Designing a minibinder against mycothiol acetyltransferase

How can one small protein suit a surface that mixes charged groups, oily side chains and exposed backbone? The site on this mycothiol acetyltransferase, from the Terrabacteria group, presents all of these across helices and loops. Covering a polar group costs it its water, while covering an oily one pays only if the shapes fit.

The target sequence, which may be one domain of the enzyme: MKTGCEYRIRPFVDADHSWAAALLTEYWGSCVIATRGRLVDAMSLPALVAVDGGGDESVGLVTYEMRSDECEIVTLNSLRPREGIGRALLTAVMGRAREAGASRVWLITTNDNVPAIRFYQGAGFRIVAIHRDAVTAARRLKPEIPLFGEGGTPIKDEIELELKVGL

The starting binder, of 68 residues: VRVEGVNDPDFRVEAREVEYEGKRYTIVFIDYRNEFGPERRRNIAVPADTKIASARINDKELTIRLEQ

The predicted pose of the binder on its target:
Amino acid sequence: MKTGCEYRIRPFVDADHSWAAALLTEYWGSCVIATRGRLVDAMSLPALVAVDGGGDESVGLVTYEMRSDECEIVTLNSLRPREGIGRALLTAVMGRAREAGASRVWLITTNDNVPAIRFYQGAGFRIVAIHRDAVTAARRLKPEIPLFGEGGTPIKDEIELELKVGL
Amino acid sequence: VRVEGVNDPDFRVEAREVEYEGKRYTIVFIDYRNEFGPERRRNIAVPADTKIASARINDKELTIRLEQ
């Protein structure tokens, strides 16, 4: 029996704070995310947590921002790869965006982050812009952004993906 | 180079020479299991021809010494 685990998606609460701050720092270098020429404190944003139903363990986090009629996914982390946590978090954010009247959900990743691009395209997102050399500008705001990705690929470009929201 | 939260002694480090925009770098790759459970691959770019002299874990902290 391989399928006894269910993941629940719930709102972020104050008790999640230290866990989320540590997670964001481990994966992104800090809780401050550079995106489209802005610095965003991910800890100040609306967030959802994926919880392992059997053990109440937090296993995923998504932070997002509602601006005008758009929803940006600022960070998304899944701590158990290929178990559907990322998709569950994404589905929940799409629901929140729809409730808020957003016309699209969008995100920025970088040219080296092929797994993210594959994940979002598999979920129906489309590449709508490549912001060439935008990471150079981002390094002026967040100098700790590395020069190279996991495969040794220079990190240069911001890639914008979106999924339109019906209604 | 110090990496905190290394949860398991089976880390790997390796160095690779690359050239980018006419400048040479050594990329030090670090593979480890973090405190949240998943394996991670991080890297730092350092001056070309840097070698890994040693790598040790002490109290969940990985210290990597580099030399030219």
């Amino acid at each position: 029996m391989k399928t006894g685990c269910e993941y629940r998606i719930r709102p972020f609460v104050d008790a999640d704070h230290s866990w989320a701050a540590a997670l964001l720092t481990e994966y992104w270098g800090s809780c401050v995310i550079a995106t489209r020429g802005r610095l965003v404190d991910a800890m100040s944003l609306p967030a959802l947590v994926a919880v392992d139903g059997g053990g109440d363990e937090s296993v995923g986090l998504v932070t997002y921002e509602m601006r005008s009629d758009e929803c940006e996914i600022v960070t998304l982390n899944s701590l158990r790869p290929r178990e559907g946590i990322g998709r569950a978090l994404l589905t929940a954010v799409m629901g929140r965006a729809r409730e808020a009247g957003a016309s699209r959900v969008w995100l920025i990743t970088t040219n080296d982050n092929v797994p993210a691009i594959r994940f979002y395209q598999g979920a129906g997102f489309r590449i709508v812009a490549i912001h060439r050399d935008a990471v150079t500008a981002a390094r002026r705001l967040k100098p700790e952004i590395p020069l190279f990705g996991e495969g040794g690929t220079p990190i240069k470009d911001e890639i914008e993906l979106e999924l339109k929201v019906g209604l | 180079v110090r990496v905190e939260g290394v949860n398991d002694p089976d880390f790997r480090v390796e160095a690779r020479e690359v050239e980018y925009e006419g400048k040479r770098y050594t990329i030090v790759f670090i593979d480890y299991r973090n405190e949240f459970g998943p394996e991670r691959r991080r890297n730092i770019a350092v001056p070309a021809d840097t070698k890994i002299a040693s790598a040790r874990i002490n109290d969940k902290e990985l210290t990597i010494r580099l030399e030219q």

Every structure here is computed rather than measured, as is every verdict on whether a mutation helps, harms or spares binding. Each variant is compared with the parent sequence, meaning the best design so far.

1. Q: The binder's Asn34, on strand 3, lies against the target's Glu26 and hydrogen-bonds to it and to Tyr27. What does N34V do? A: The modelled interaction gets much weaker, and the binder has no reliable placement. Valine's side chain cannot hydrogen-bond, so it probably leaves these polar target groups without a partner.

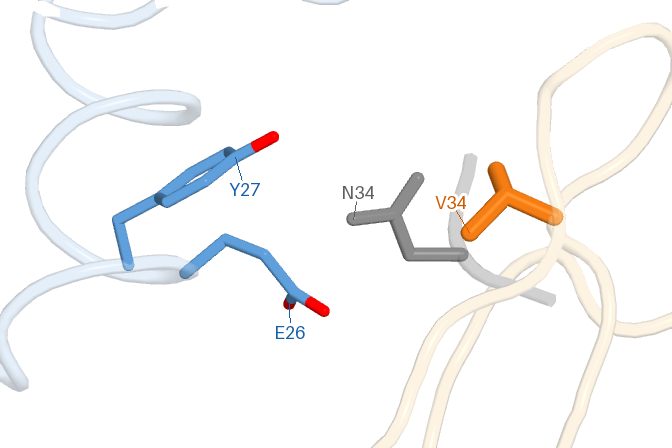
N34V beside the target's Glu26 and Tyr27, with the old side chain gray, the new one orange and target residues blue. Here and below, any dashes link polar atoms that lie close in one sampled model; only those that persist from model to model count as bonds in the text.

2. Q: Can N34H stand in for the same asparagine and its bonds to the target's Glu26 and Tyr27? A: Not fully, as the modelled interaction gets weaker. Histidine still touches and bonds to Glu26, but the Tyr27 bond goes, and the binder's Arg41 leaves the target's Glu150. The ring seems unable to reproduce the amide's geometry.

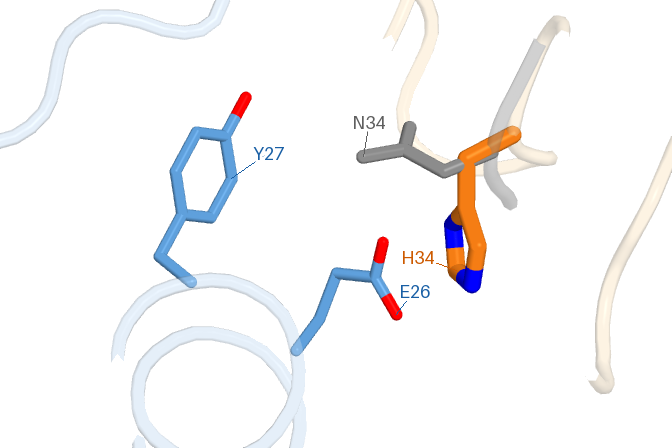
N34H with the target's Glu26 and Tyr27.

3. Q: What if N34T puts a hydroxyl where the amide meets the target's Glu26 and Tyr27? A: The modelled interaction weakens. Threonine rests against Glu26 without bonding to either residue. Its polarity may explain why it costs less than the similarly shaped valine, but only asparagine satisfies both partners.

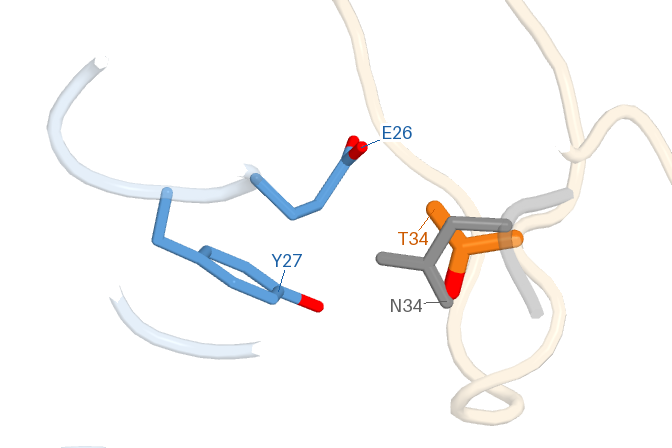
N34T near the target's Glu26 and Tyr27.

4. Q: On strand 2, the binder's Tyr20 contacts the target's Phe148, Pro154 and Lys156. How does Y20E fare next to that lysine? A: It gives a weaker modelled interaction. Glutamate keeps these neighbours and forms a salt bridge with Lys156, as does the binder's Glu21. The binder's Ala45 also reaches the target's Leu147, while Arg41 loses the target's Glu150. Exposed salt bridges probably repay too little for the loss of a broad aromatic surface.

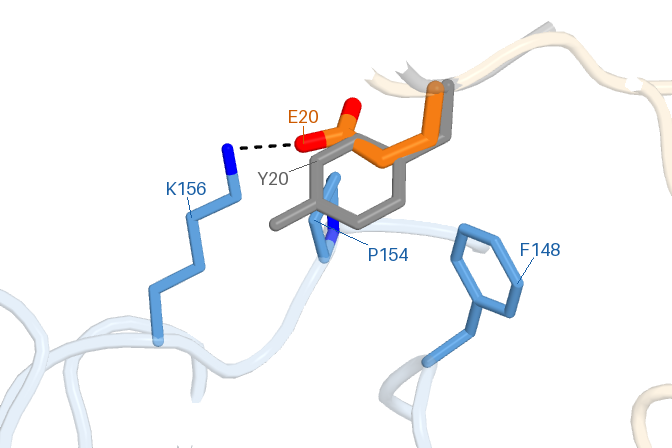
Y20E among the target's Phe148, Pro154 and Lys156.

5. Q: The binder's Lys60 sits in a loop and makes no lasting contact with the target. Does K60R matter? A: The modelled interaction is essentially unchanged. Arginine also stays clear of the target and keeps the same charge, so there is presumably little to gain or lose. The parent sequence is retained.

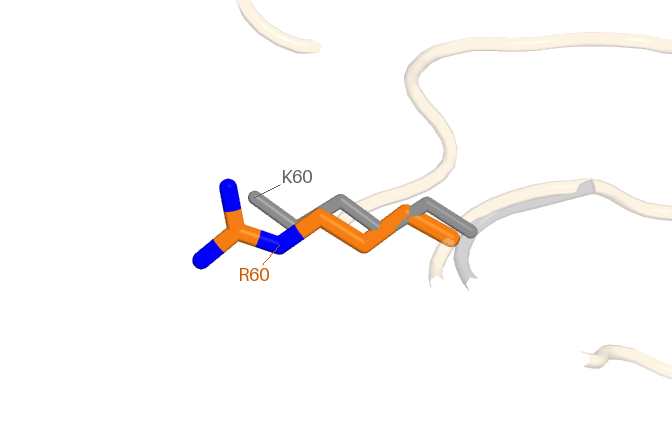
K60R, with no target residue close enough to be drawn.

6. Q: Phe29, on the binder's strand 3, leans against the target's Glu150 in a glycine-rich loop. What follows from F29M? A: A large weakening of the modelled interaction. Methionine holds no persistent contact, and the binder's Asn43 loses its hydrogen bond to the backbone of the target's Phe148. A flat, rigid ring may support this loop in a way that a flexible chain cannot.

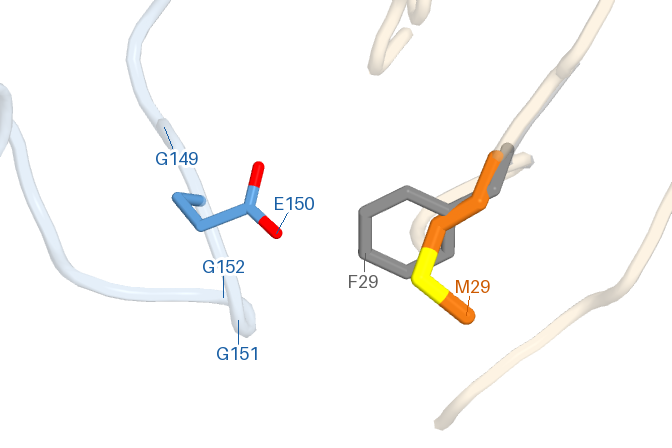
F29M beside the target's Gly149, Glu150, Gly151 and Gly152.

7. Q: The binder's Tyr32, also on strand 3, hydrogen-bonds to the target's Glu26. What happens with Y32V? A: The modelled interaction becomes far weaker, and no dependable complex emerges. Valine has neither the length nor the hydroxyl of tyrosine, which suggests that reaching Glu26 helps anchor the binder.

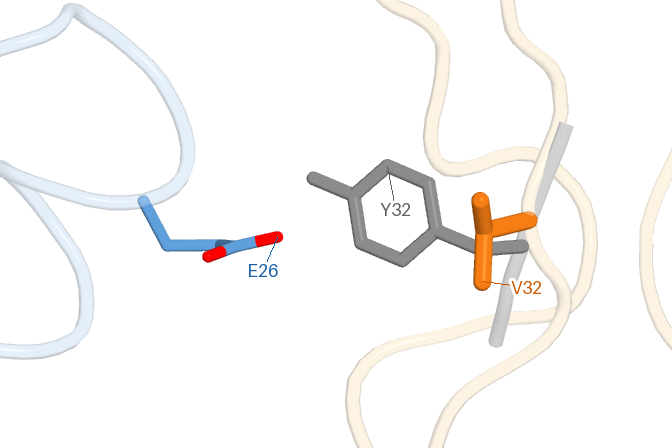
Y32V and the target's Glu26.

8. Q: Arg16, on the binder's strand 2, only grazes the target's Gly151. What is the effect of R16V? A: The modelled interaction gets weaker. Valine makes no regular contact, and the binder's Arg41 slips off the target's Glu150. So faint an original contact hardly explains the result, though arginine's positive charge may suit the nearby Glu150.

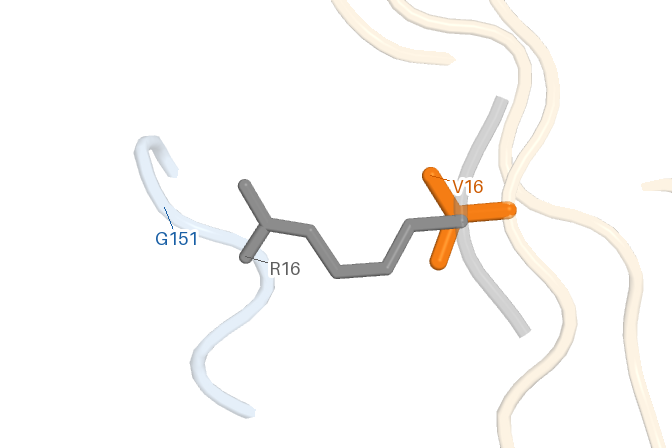
R16V near the target's Gly151.

9. Q: On strand 4, the binder's Arg40 forms a salt bridge with the target's Glu26, bonds to its backbone and lies along Tyr27. How does R40V compare? A: Its modelled interaction is weaker. Valine keeps the contact with the target's Tyr27 but neither link to Glu26, so arginine's charged tip appears to add something that nonpolar contact cannot replace.

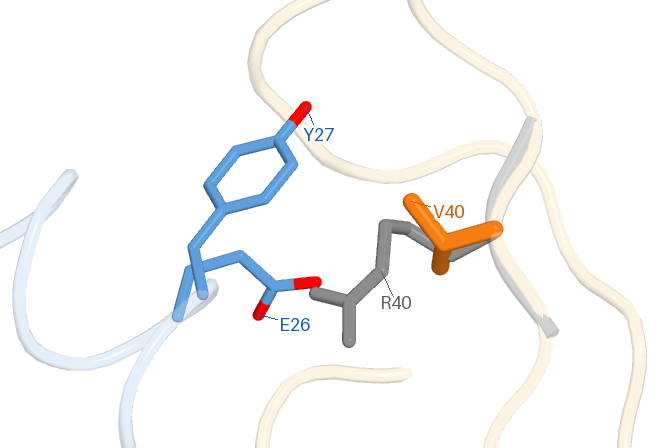
R40V with the target's Glu26 and Tyr27.

10. Q: The binder's Tyr25, on strand 3, covers the target's Leu147 and Phe148. What comes of Y25R? A: The modelled interaction weakens sharply, leaving the binder's position uncertain. Arginine is long, but its charged end is probably a poor substitute for a ring against these oily side chains.

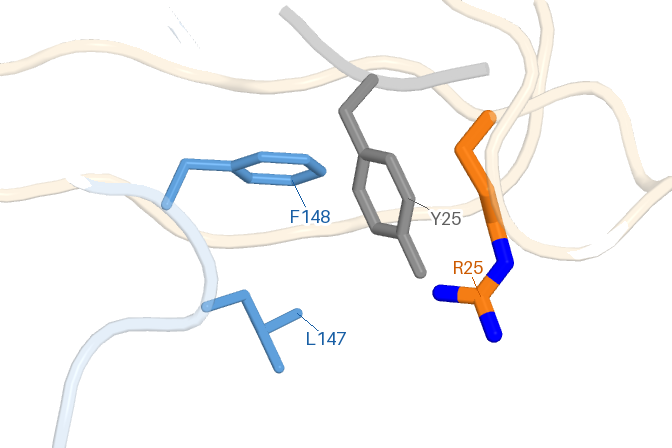
Y25R beside the target's Leu147 and Phe148.

11. Q: What if R16D reverses the charge of the binder residue that brushes the target's Gly151? A: The result is a weaker modelled interaction. Like valine, aspartate stays off the target, and the binder's Arg41 again loses the target's Glu150. Since neutral and acidic replacements both suffer, losing arginine is a likelier cause than any new repulsion.

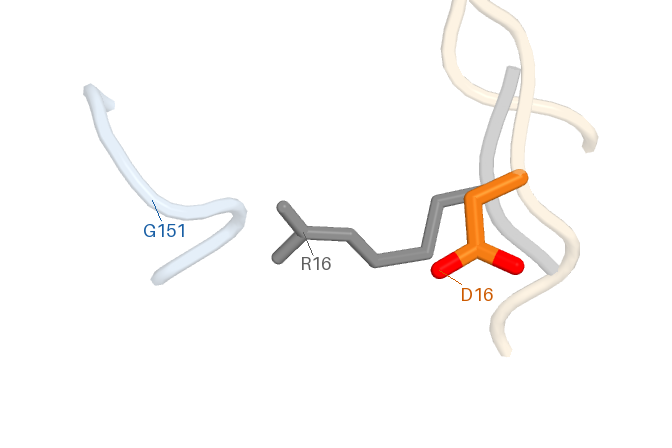
R16D near the target's Gly151.

12. Q: Y32N offers an amide in place of the tyrosine that bonds to the target's Glu26. How does it do? A: The modelled interaction gets much weaker, with no trustworthy binding arrangement. Asparagine can donate hydrogen bonds but, like valine, is short. This position seems to need tyrosine's reach or ring, and polarity alone falls short.

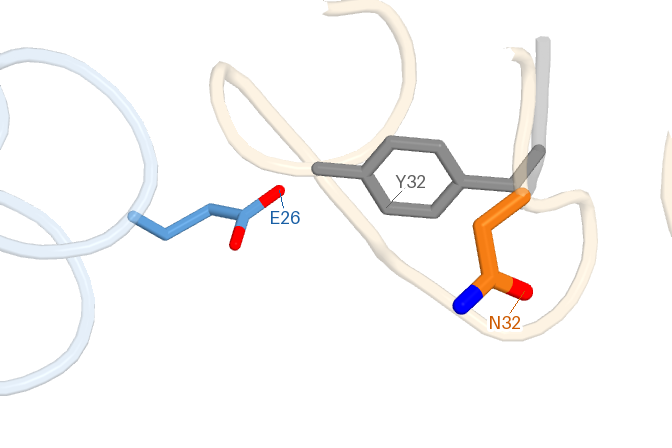
Y32N laid onto the earlier design's pose, with the target's Glu26.

13. Q: Pro38, on the binder's strand 4, rests against the target's Leu79. What does P38N bring? A: The modelled interaction gets stronger. Asparagine hydrogen-bonds to the target's Tyr27 and to the backbone of Leu79, probably using polar groups that proline leaves unserved. Elsewhere, the binder's Asn43 settles against the target's Phe148, while its Phe36 loses touch with the target's Trp19. This variant becomes the parent sequence.

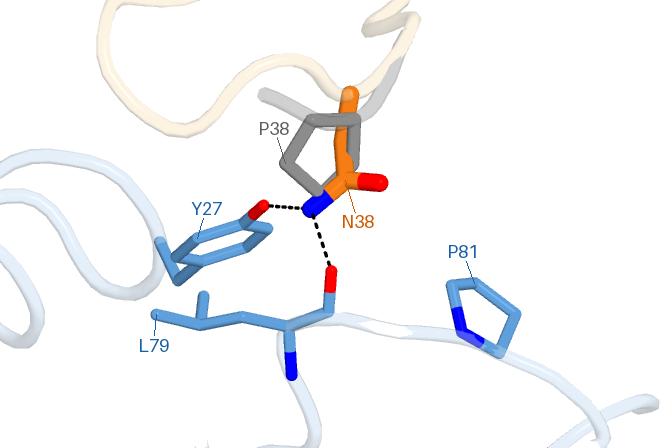
P38N among the target's Tyr27, Leu79 and Pro81.

14. Q: In this parent sequence, Arg41 on strand 4 lies against the target's Glu150. What does R41Y change? A: The modelled interaction is greatly weakened. Tyrosine only skims Glu150, and although the binder's Phe29 gains the target's Gly152, Asn43 loses both its close fit to the target's Phe148 and its bond to that backbone. A long, positive side chain probably suits this acidic spot better than a ring.

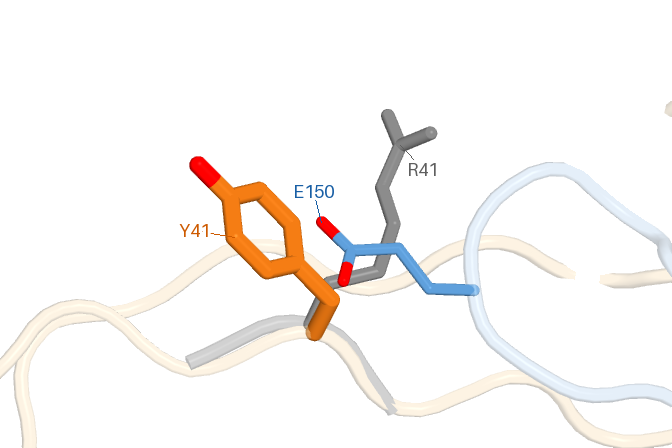
R41Y and the target's Glu150.

15. Q: The binder's Ile27, on strand 3, touches the target's Phe148. What is the outcome of I27Y? A: A far weaker modelled interaction. The new tyrosine still touches Phe148 and adds a bond to its backbone, and the binder's Tyr20 and Ala45 reach the target's Leu147. However, the binder's Asn43 no longer nestles against Phe148. These contacts do not explain so large a loss, though the bigger ring may crowd the site.

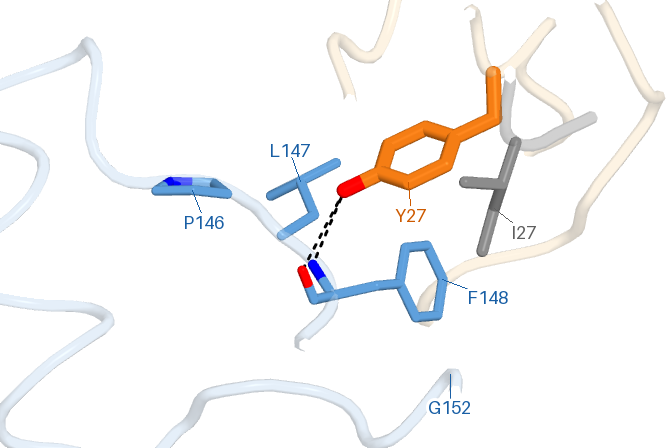
I27Y among the target's Pro146, Leu147, Phe148 and Gly152.

16. Q: Val18, on the binder's strand 2, also contacts the target's Phe148. Where does V18S lead? A: To a stronger modelled interaction. Serine keeps the contact, while the binder's Tyr20 now touches the target's Leu147 and hydrogen-bonds to Arg139 and the backbone of Ile155. The smaller side chain may give its neighbour room to settle. V18S joins P38N in the parent sequence.

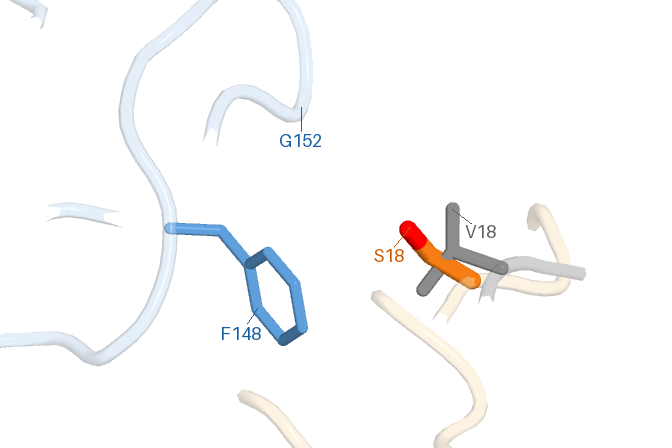
V18S with the target's Phe148 and Gly152.

17. Q: With both mutations in place, how does R41H affect the arginine position that meets the target's Glu150? A: The modelled interaction gets much weaker. Histidine loses hold of the target, and as with tyrosine, the binder's Phe29 gains the target's Gly152 while Asn43 loses its bond to the Phe148 backbone. The binder's Glu21 and Tyr32 also draw back from the target's Lys156 and Glu26, respectively. Again, a shorter, mostly uncharged ring seems a poor replacement for arginine.

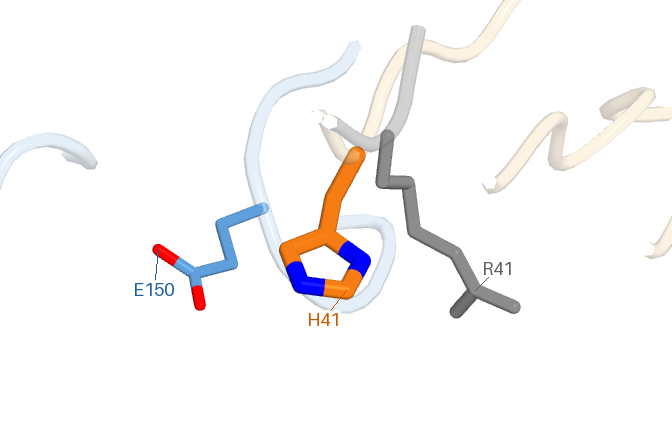
R41H and the target's Glu150.

The best design overall carries V18S+P38N. Its modelled interaction is much stronger than the starting binder's, and its interface is predicted with confidence.

The final sequence: VRVEGVNDPDFRVEARESEYEGKRYTIVFIDYRNEFGNERRRNIAVPADTKIASARINDKELTIRLEQ

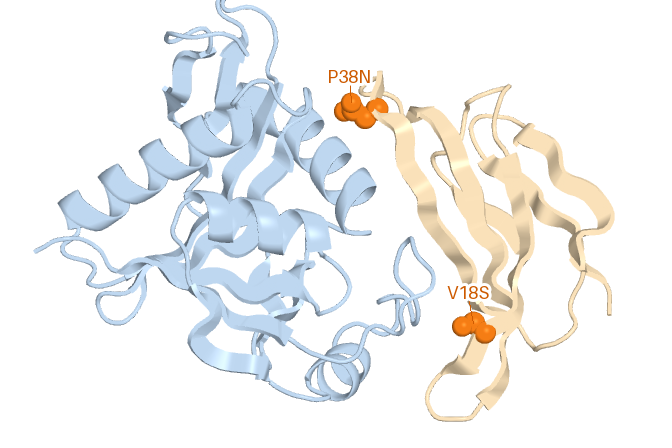
The whole final complex, with the target pale blue, the binder pale orange and side chains that differ from the start as orange spheres.

What does this target want from a binder? Around its Glu26 and Tyr27, the predictions favor polar side chains of the right length and shape: the binder's Tyr32, Asn34 and Arg40, with Asn38 linking Tyr27 to the target's Leu79 backbone. The binder's Phe36 covers the adjoining helix and Leu79, though it was never varied.

Around the target's Leu147 and Phe148, the predictions favor aromatic rings at binder positions 20 and 25, isoleucine over tyrosine at 27, and a small serine at 18. Near the target's Glu150, they favor the binder's Phe29, Arg41 and Arg16, with Asn43 bonded to the backbone of the target's Phe148.

They argue against shortening the side chains that reach the target's Glu26, putting charges in place of the rings that cover its Phe148, or swapping the binder's Arg41 for a ring. An added salt bridge or hydrogen bond can accompany weaker predicted binding, so each mutation is best judged together with what happens to its neighbours.